Q: The target is endoribonuclease L-PSP from Pseudomonadota, possibly one domain of it, and the binder is a 118-residue nanobody.

Target sequence: MSIKRFNSNSRLSGAVTFGELVFLSGQVPGDSRDAAGQTAEVLAKIDGLLAEAGSDKDHLLSATIYLSDIGRDFAAMNEVWSQWLSPDMAPTRTTLQAQLARPEVLVEITVIATRR

Starting nanobody: QVQLQESGGGLVQPGGSLRLSCAASGFTVNDYLMSWVRQAPGEGREWVSSIMPKSDITYYADSVKGRFTIARDNVKNTLYLLMDSLKSDDTAVYYCARFDTKTSKKSWGQGTQVTVSS

Here is the predicted structure of the unmutated complex.
Amino acid sequence: MSIKRFNSNSRLSGAVTFGELVFLSGQVPGDSRDAAGQTAEVLAKIDGLLAEAGSDKDHLLSATIYLSDIGRDFAAMNEVWSQWLSPDMAPTRTTLQAQLARPEVLVEITVIATRR
Amino acid sequence: QVQLQESGGGLVQPGGSLRLSCAASGFTVNDYLMSWVRQAPGEGREWVSSIMPKSDITYYADSVKGRFTIARDNVKNTLYLLMDSLKSDDTAVYYCARFDTKTSKKSWGQGTQVTVSS
């Protein structure tokens, strides 16, 4: 059973597959200034990485969502997330507040999926 | 070469409507996360709306929800922003943006001025 790595550098891989499992590094946004725009950017990145790894958002198993300010940004993030999902295809999900790598980063999301 | 050209801005009274257009060349708009972003004088850029690649999933800032509609015309390779019930707070330069998920880079148009004033 082999490990395949996608979008790698010296510190991390964007995606890793092991058998049927797909793991993504936490995805951070581009330069949008609010949580809804940042969430859209993060989810577009996740879509791309999942596709490269032979998966898609309908094969998600688990998601972890990090917000720098959960009180302010949960509703905006959640609305974008919920519209992104296909009906009846929601993964397990944990949402929490954390200090993220840069002050402008409001949202970071990592997912685990299965291959198509 | 990637190019984005906005048009359709102008002066409008409160409660009025405008349609902004963003003509794209050098890429297919359906393949990218496309967004409208606005900047009022003296303010930072404010995200307005996005449409996901290869889907009809759309997102809106709370300040414009229910009043603005983002749309994509794949035949004309053009992004639109339909703006209804305009308010003075909507006065800004509106930019069309393409987000490249591989590079995390945005490409921007030159912007079109929208002024809402009585």

Where on the target does the nanobody sit?

A: On a mostly helical site, which includes target A40, E41, A44 and K45, a second stretch from E79 to W84, and a loop around D31. Numbering is sequential along each chain and follows no antibody scheme. All structures and binding effects here are computed, not measured. Each candidate is compared with the template, meaning the best design so far.

Q: Where does L33G land relative to the starting template?

A: Far below it in predicted binding. Binder L33, in CDR1, rests against target A40, E41 and A44. Glycine has no side chain to cover that patch, which may be why no reliable binding pose emerges.

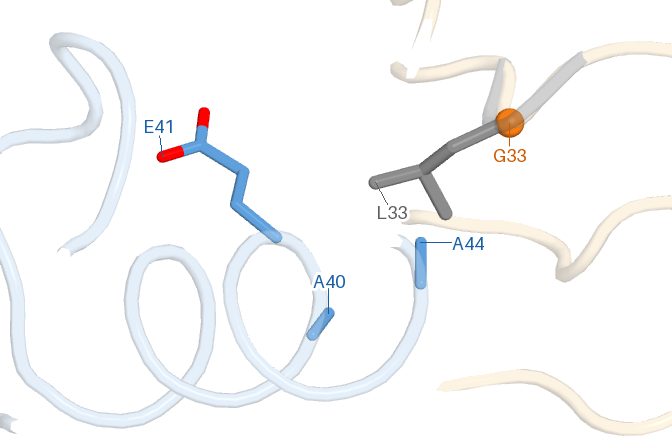
L33G laid onto the template's pose by target A40, E41 and A44, with the old side chain gray, the new residue orange and target residues blue. Throughout, dashed lines are the polar contacts of just the one model drawn; a bond that most other predictions lack is treated as absent in the text.

Q: Does N30R+I57H make the association less stable?

A: No, it is predicted to become more stable, and this candidate becomes the template. In CDR2, binder position 57 trades packing on target W84 for a hydrogen bond to the backbone of target Q83. Binder W47 and Y60 gain backbone hydrogen bonds to target D34 and Q83 respectively, though binder K106 loses its salt bridge to target D31. Binder position 30, in CDR1, makes no lasting contact before or after, but neither substitution can be credited alone.

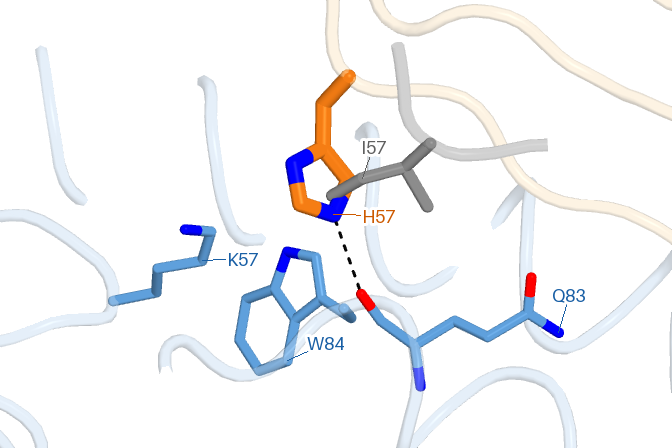
I57H with target K57, Q83 and W84.

Q: If the binder carries M52F+F99N, does binding get stronger?

A: No, it is expected to weaken greatly. Binder M52 in CDR2 lies against target L43 and A44, and binder F99 in CDR3 against target G30, E41 and K45. With both changed, the nanobody cannot be placed with confidence.

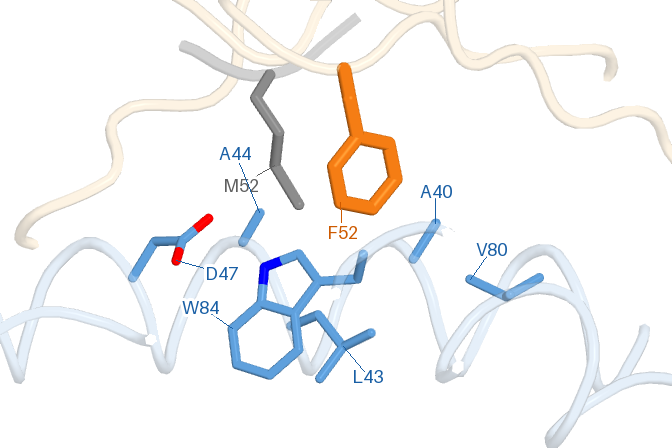
M52F with target L43, A44, D47 and W84.

Q: Does H57T+K106R favor binding or disfavor it?

A: The prediction disfavors it. In CDR3, binder R106 keeps the salt bridge to target E41 and adds one to D31, but drops the hydrogen bond to S32. Binder T57 only grazes the target, perhaps being too short to reach the target Q83 backbone as histidine does.

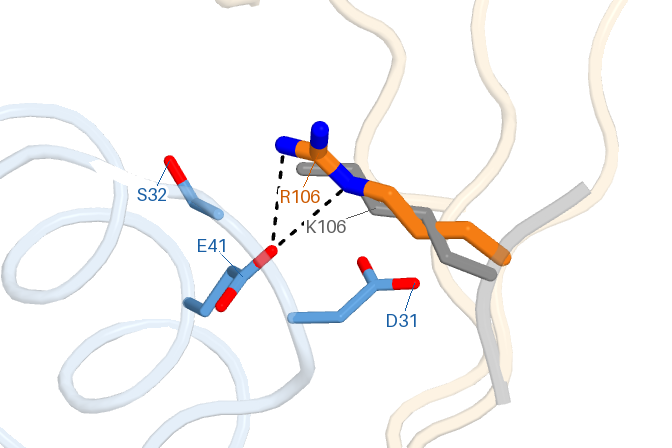
K106R with target D31, S32 and E41.

Q: Is L33P+T101N a gain-of-binding candidate?

A: No, it shows a large predicted loss, with no dependable pose. The substitutions replace binder L33, over target A40, E41 and A44, and CDR3's T101, against target A44 and K45. Proline may also distort CDR1, though the two effects cannot be separated.

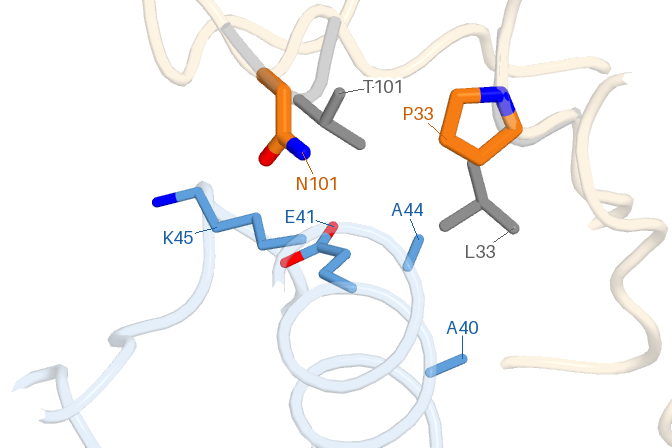
L33P+T101N laid onto the template's pose by target A40, E41, A44 and K45.

Q: Where does F99S stand against the template?

A: Far behind it in modelled binding. The ring covers target G30, E41 and K45, whereas serine scarcely reaches E41. Binder T101 also loses its packing, and binder S104 its hydrogen bond to target K45. New backbone hydrogen bonds nearby do not compensate, suggesting that the ring helps seat CDR3.

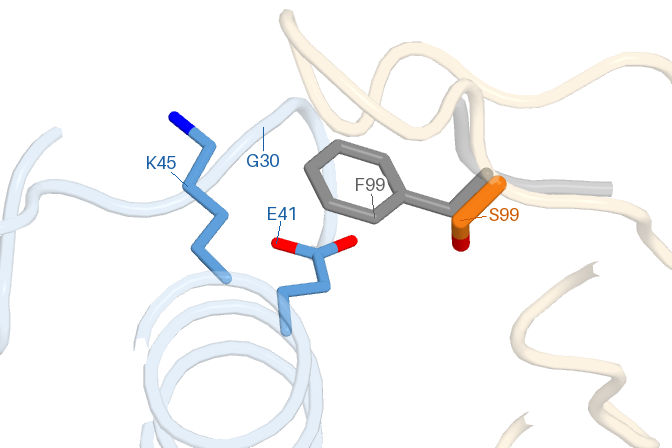
F99S with target G30, E41 and K45.

Q: Where does S50D+M52R land?

A: Far below the template in the prediction, without a trustworthy pose. In the template's CDR2, S50 just brushes target A40, and M52 meets target L43 and A44. Placing charges against this nonpolar patch is probably costly, since they must shed water.

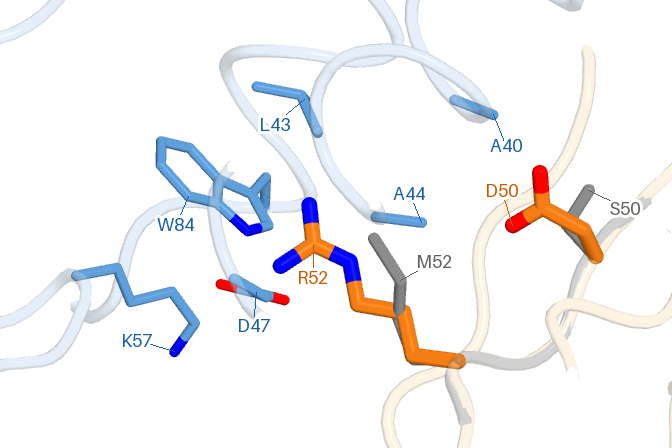
S50D+M52R laid onto the template's pose by target A40, L43, A44 and D47.

Q: Does F99T+T101E destabilize the association?

A: Yes, the computed association is much less stable, and its geometry is uncertain. Threonine probably cannot replace the ring's coverage of target G30, E41 and K45. Glutamate might in principle pair with target K45, which binder T101 touches, but no rescue is evident.

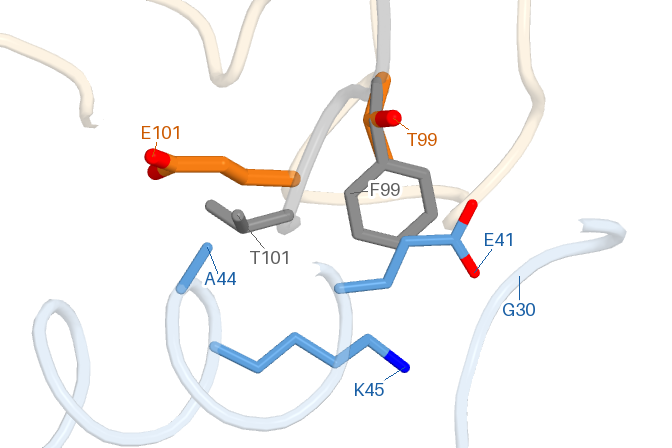
F99T+T101E laid onto the template's pose by target G30, E41, A44 and K45.

Q: Would binding get stronger with H57F+F99Q?

A: No, it is predicted to weaken sharply, and no clear pose results. Phenylalanine cannot form binder H57's hydrogen bond to target Q83, and glutamine lacks the flat face that binder F99 lays on the target. Either loss could contribute.

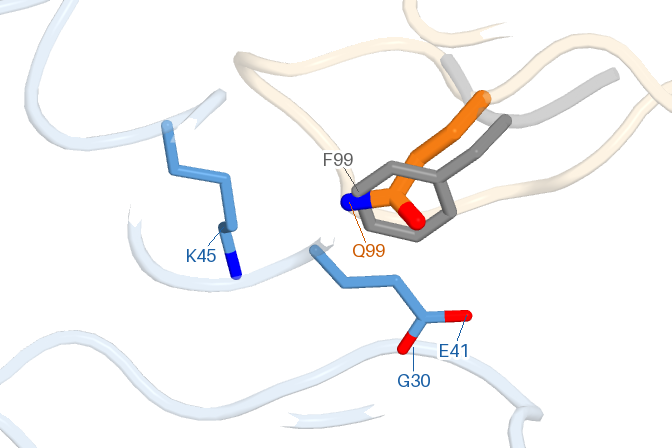
F99Q with target G30, E41 and K45.

Q: Does K102Y favor binding or disfavor it?

A: It strongly disfavors predicted binding. Binder K102, in CDR3, forms a salt bridge with target E52, while the uncharged tyrosine merely skims target N7. Binder W47 and Y60 also lose their backbone hydrogen bonds to the target. The charge pair seems to be an important anchor.

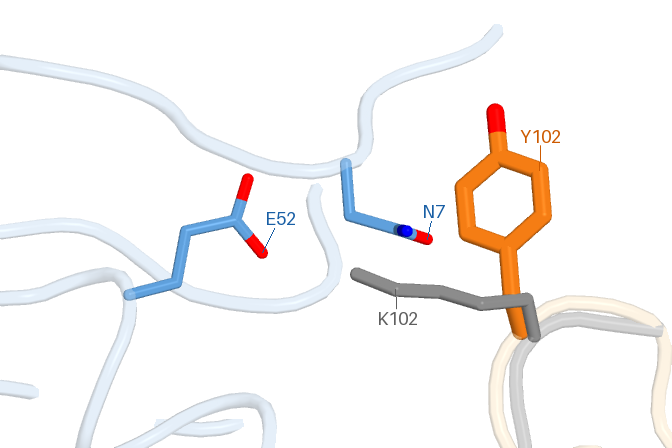
K102Y with target N7 and E52.

Q: Should L33K count as a gain of binding?

A: No, the computed loss is large, and the nanobody finds no convincing placement. Although target E41 is nearby, leucine also covers target A40 and A44, whose methyl groups probably make poor company for a charge.

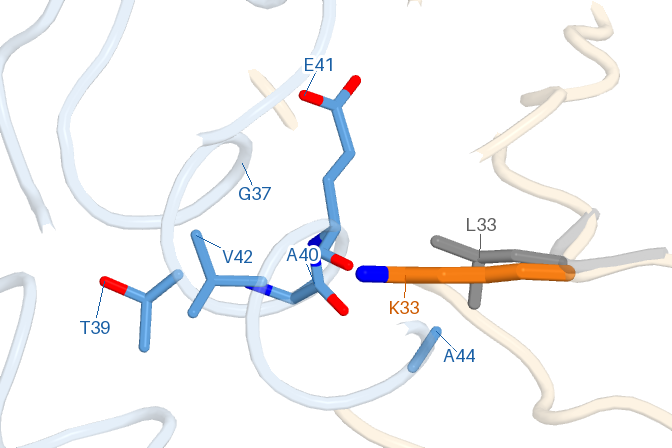
L33K laid onto the template's pose by target G37, A40, E41 and A44.

Q: How does K106S compare with the template?

A: It comes out ahead in predicted binding and becomes the template. Serine gives up the salt bridge to target E41 and the hydrogen bond to S32, but still touches D31. Binder H57 gains packing against target Q83. These contacts do not readily explain the gain.

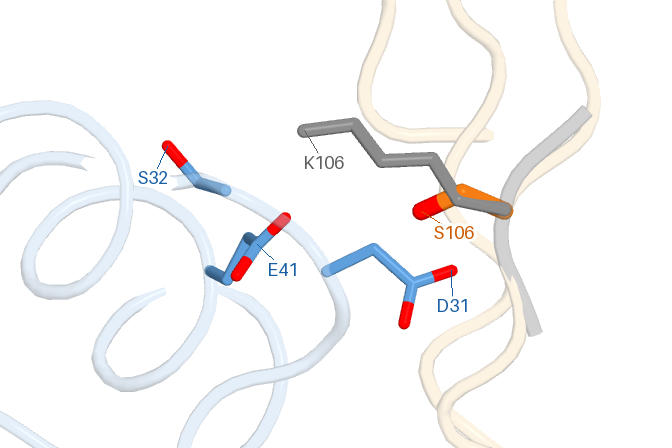
K106S with target D31, S32 and E41.

Q: Where does Y59S+T101Q land relative to this template?

A: About on par in the prediction, so it is not carried forward. In CDR2, binder position 59 exchanges contact with target V80 and W84 for Q83. Binder Q101 keeps threonine's packing against target A44 and K45, and binder P53 gains contact with that alanine. Neither original side chain seems indispensable in this pairing.

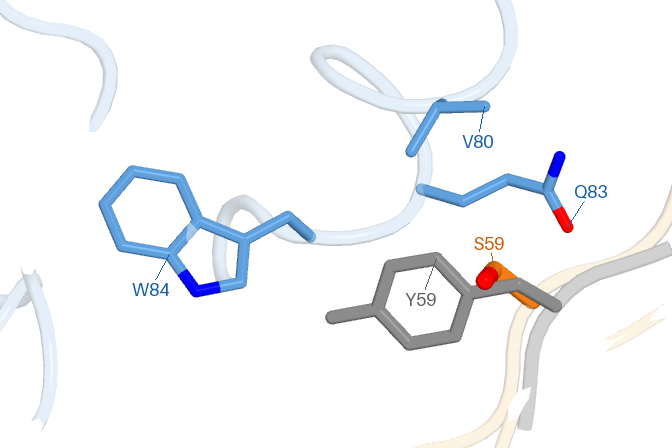
Y59S with target V80, Q83 and W84.

Q: Does Y59W make the association less stable?

A: Yes, much less stable, as modelled. Tryptophan keeps target V80 and W84 and also reaches A40 and Q83, while binder S106 loses touch with target D31. The contacts hardly account for so large a drop, though the bigger ring may fit awkwardly.

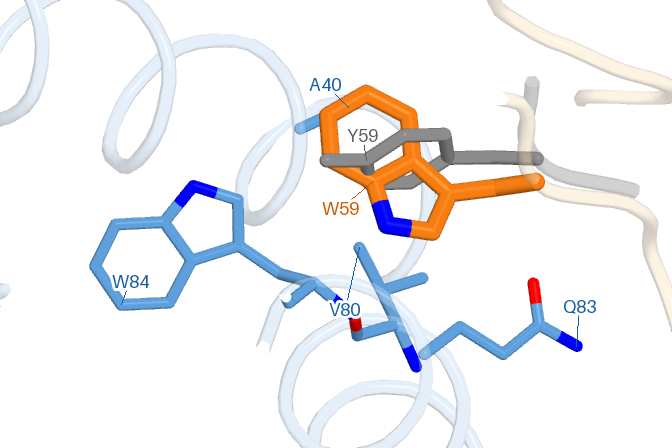
Y59W with target A40, V80, Q83 and W84.

Q: If the binder carries Y59R+S104L, does it bind more strongly?

A: No, expected binding is far weaker, with no settled pose. Arginine brings charge to where tyrosine meets target V80 and W84, and leucine cannot keep the hydrogen bond from CDR3's S104 to target K45. Either could be responsible.

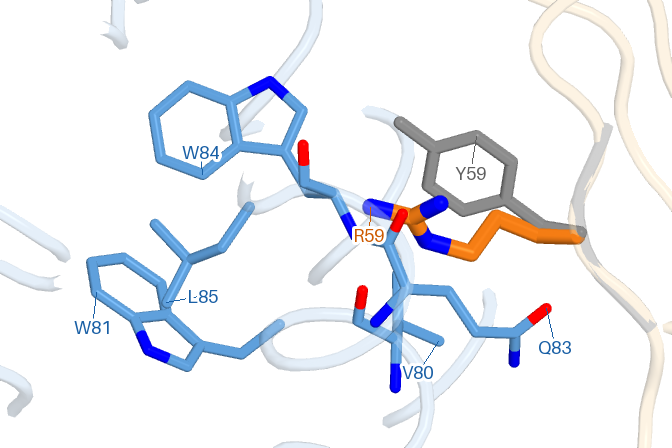
Y59R laid onto the template's pose by target V80, Q83 and W84.

Q: Is L33W favorable or unfavorable for binding?

A: Strongly unfavorable, by prediction. Tryptophan retains target A44 but loses A40 and E41, and binder M52 comes away from target L43 and A44. The ring appears too bulky for leucine's place and may displace its neighbors.

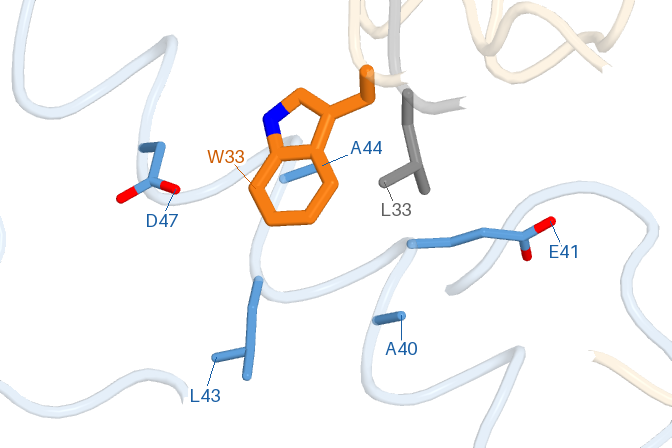
L33W with target A40, E41, L43 and A44.

Q: Does L33K+S104M qualify as a gain of binding?

A: No, predicted binding falls steeply, and the pose is unresolved. Methionine lacks the hydroxyl that binder S104 offers target K45. However, L33K alone already does comparable damage at the target's alanine patch, so this says little about binder position 104.

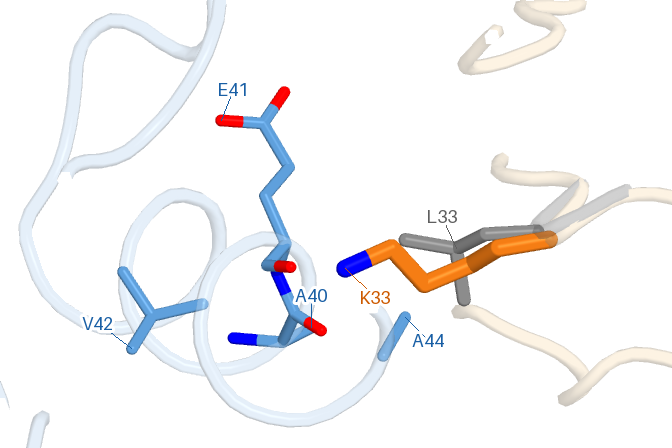
L33K laid onto the template's pose by target A40, E41, V42 and A44.

Q: Where does M52F+S106H stand?

A: Far behind the template in computed binding. Binder F52 keeps target L43 and A44 and adds W84, while binder H106 hydrogen-bonds to target D31 and E41. Packing is lost between binder H57 and target Q83, and between binder D62 and target E79. The size of the drop is not obvious from these changes.

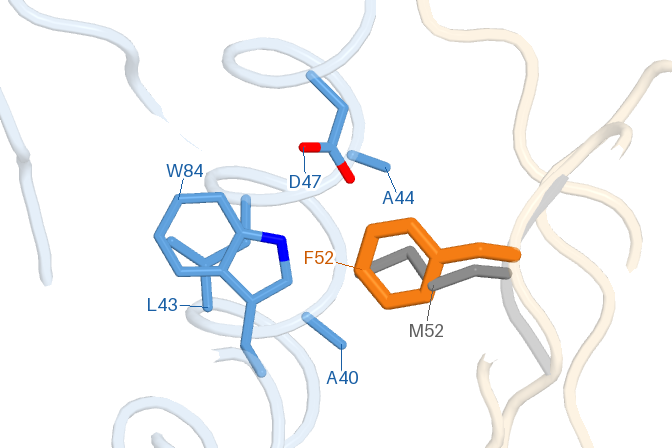
M52F with target L43, A44, D47 and W84.

Q: Where does M52Q+H57I land?

A: Above the template in predicted binding, so it replaces it. Binder Q52 trades methionine's nonpolar contacts for a hydrogen bond to target D47, plausibly because its neutral amide suits that carboxylate. Binder position 57 returns to isoleucine, keeping target W84 but losing the hydrogen bond to Q83. Binder P53 and Y59 gain packing on target A44 and A40 respectively. The gain belongs to the pair of substitutions.

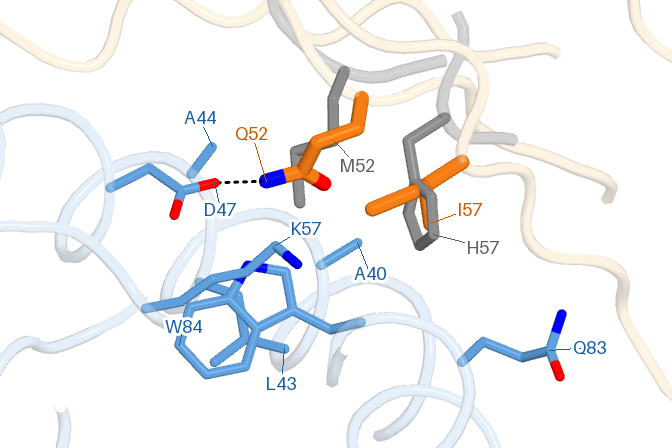
M52Q+H57I with target L43, A44, D47, Q83 and W84.

Q: Which design is best overall?

A: The one carrying N30R+M52Q+K106S relative to the start. Its predicted binding is far better than the starting nanobody's, and its interface is modelled with confidence.

Final sequence: QVQLQESGGGLVQPGGSLRLSCAASGFTVRDYLMSWVRQAPGEGREWVSSIQPKSDITYYADSVKGRFTIARDNVKNTLYLLMDSLKSDDTAVYYCARFDTKTSKSSWGQGTQVTVSS

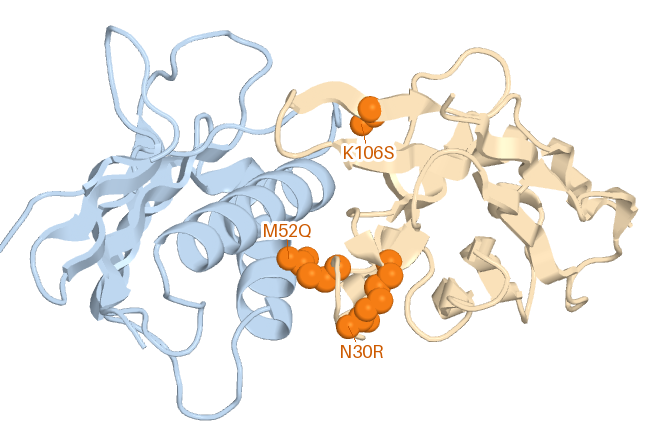
The whole final complex, with the target pale blue, the binder pale orange and side chains that differ from the start as orange spheres.

Q: What does this target want from a binder?

A: The predictions most clearly favor a medium-sized nonpolar leucine at binder position 33 over target A40, E41 and A44, an aromatic phenylalanine at 99 against target G30, E41 and K45, and a positive lysine at 102 facing target E52. Single substitutions at each are very costly.

Around that core, they favor binder Q52 hydrogen-bonding to target D47, together with a nonpolar I57 against target W84, and a small serine at binder position 106. The best design also keeps framework W47 on target D34, A36 and G37, framework K65 paired with target E79, and binder S104 bonded to target K45. Binder positions 59 and 101 tolerate serine and glutamine together.

The predictions argue against glycine, lysine or tryptophan at binder position 33, small or polar residues at 99, tyrosine at 102 and tryptophan at 59. Phenylalanine and arginine at 52 also fare badly, though they appear only alongside other substitutions. Extra contacts alone do not ensure better predicted binding at this site.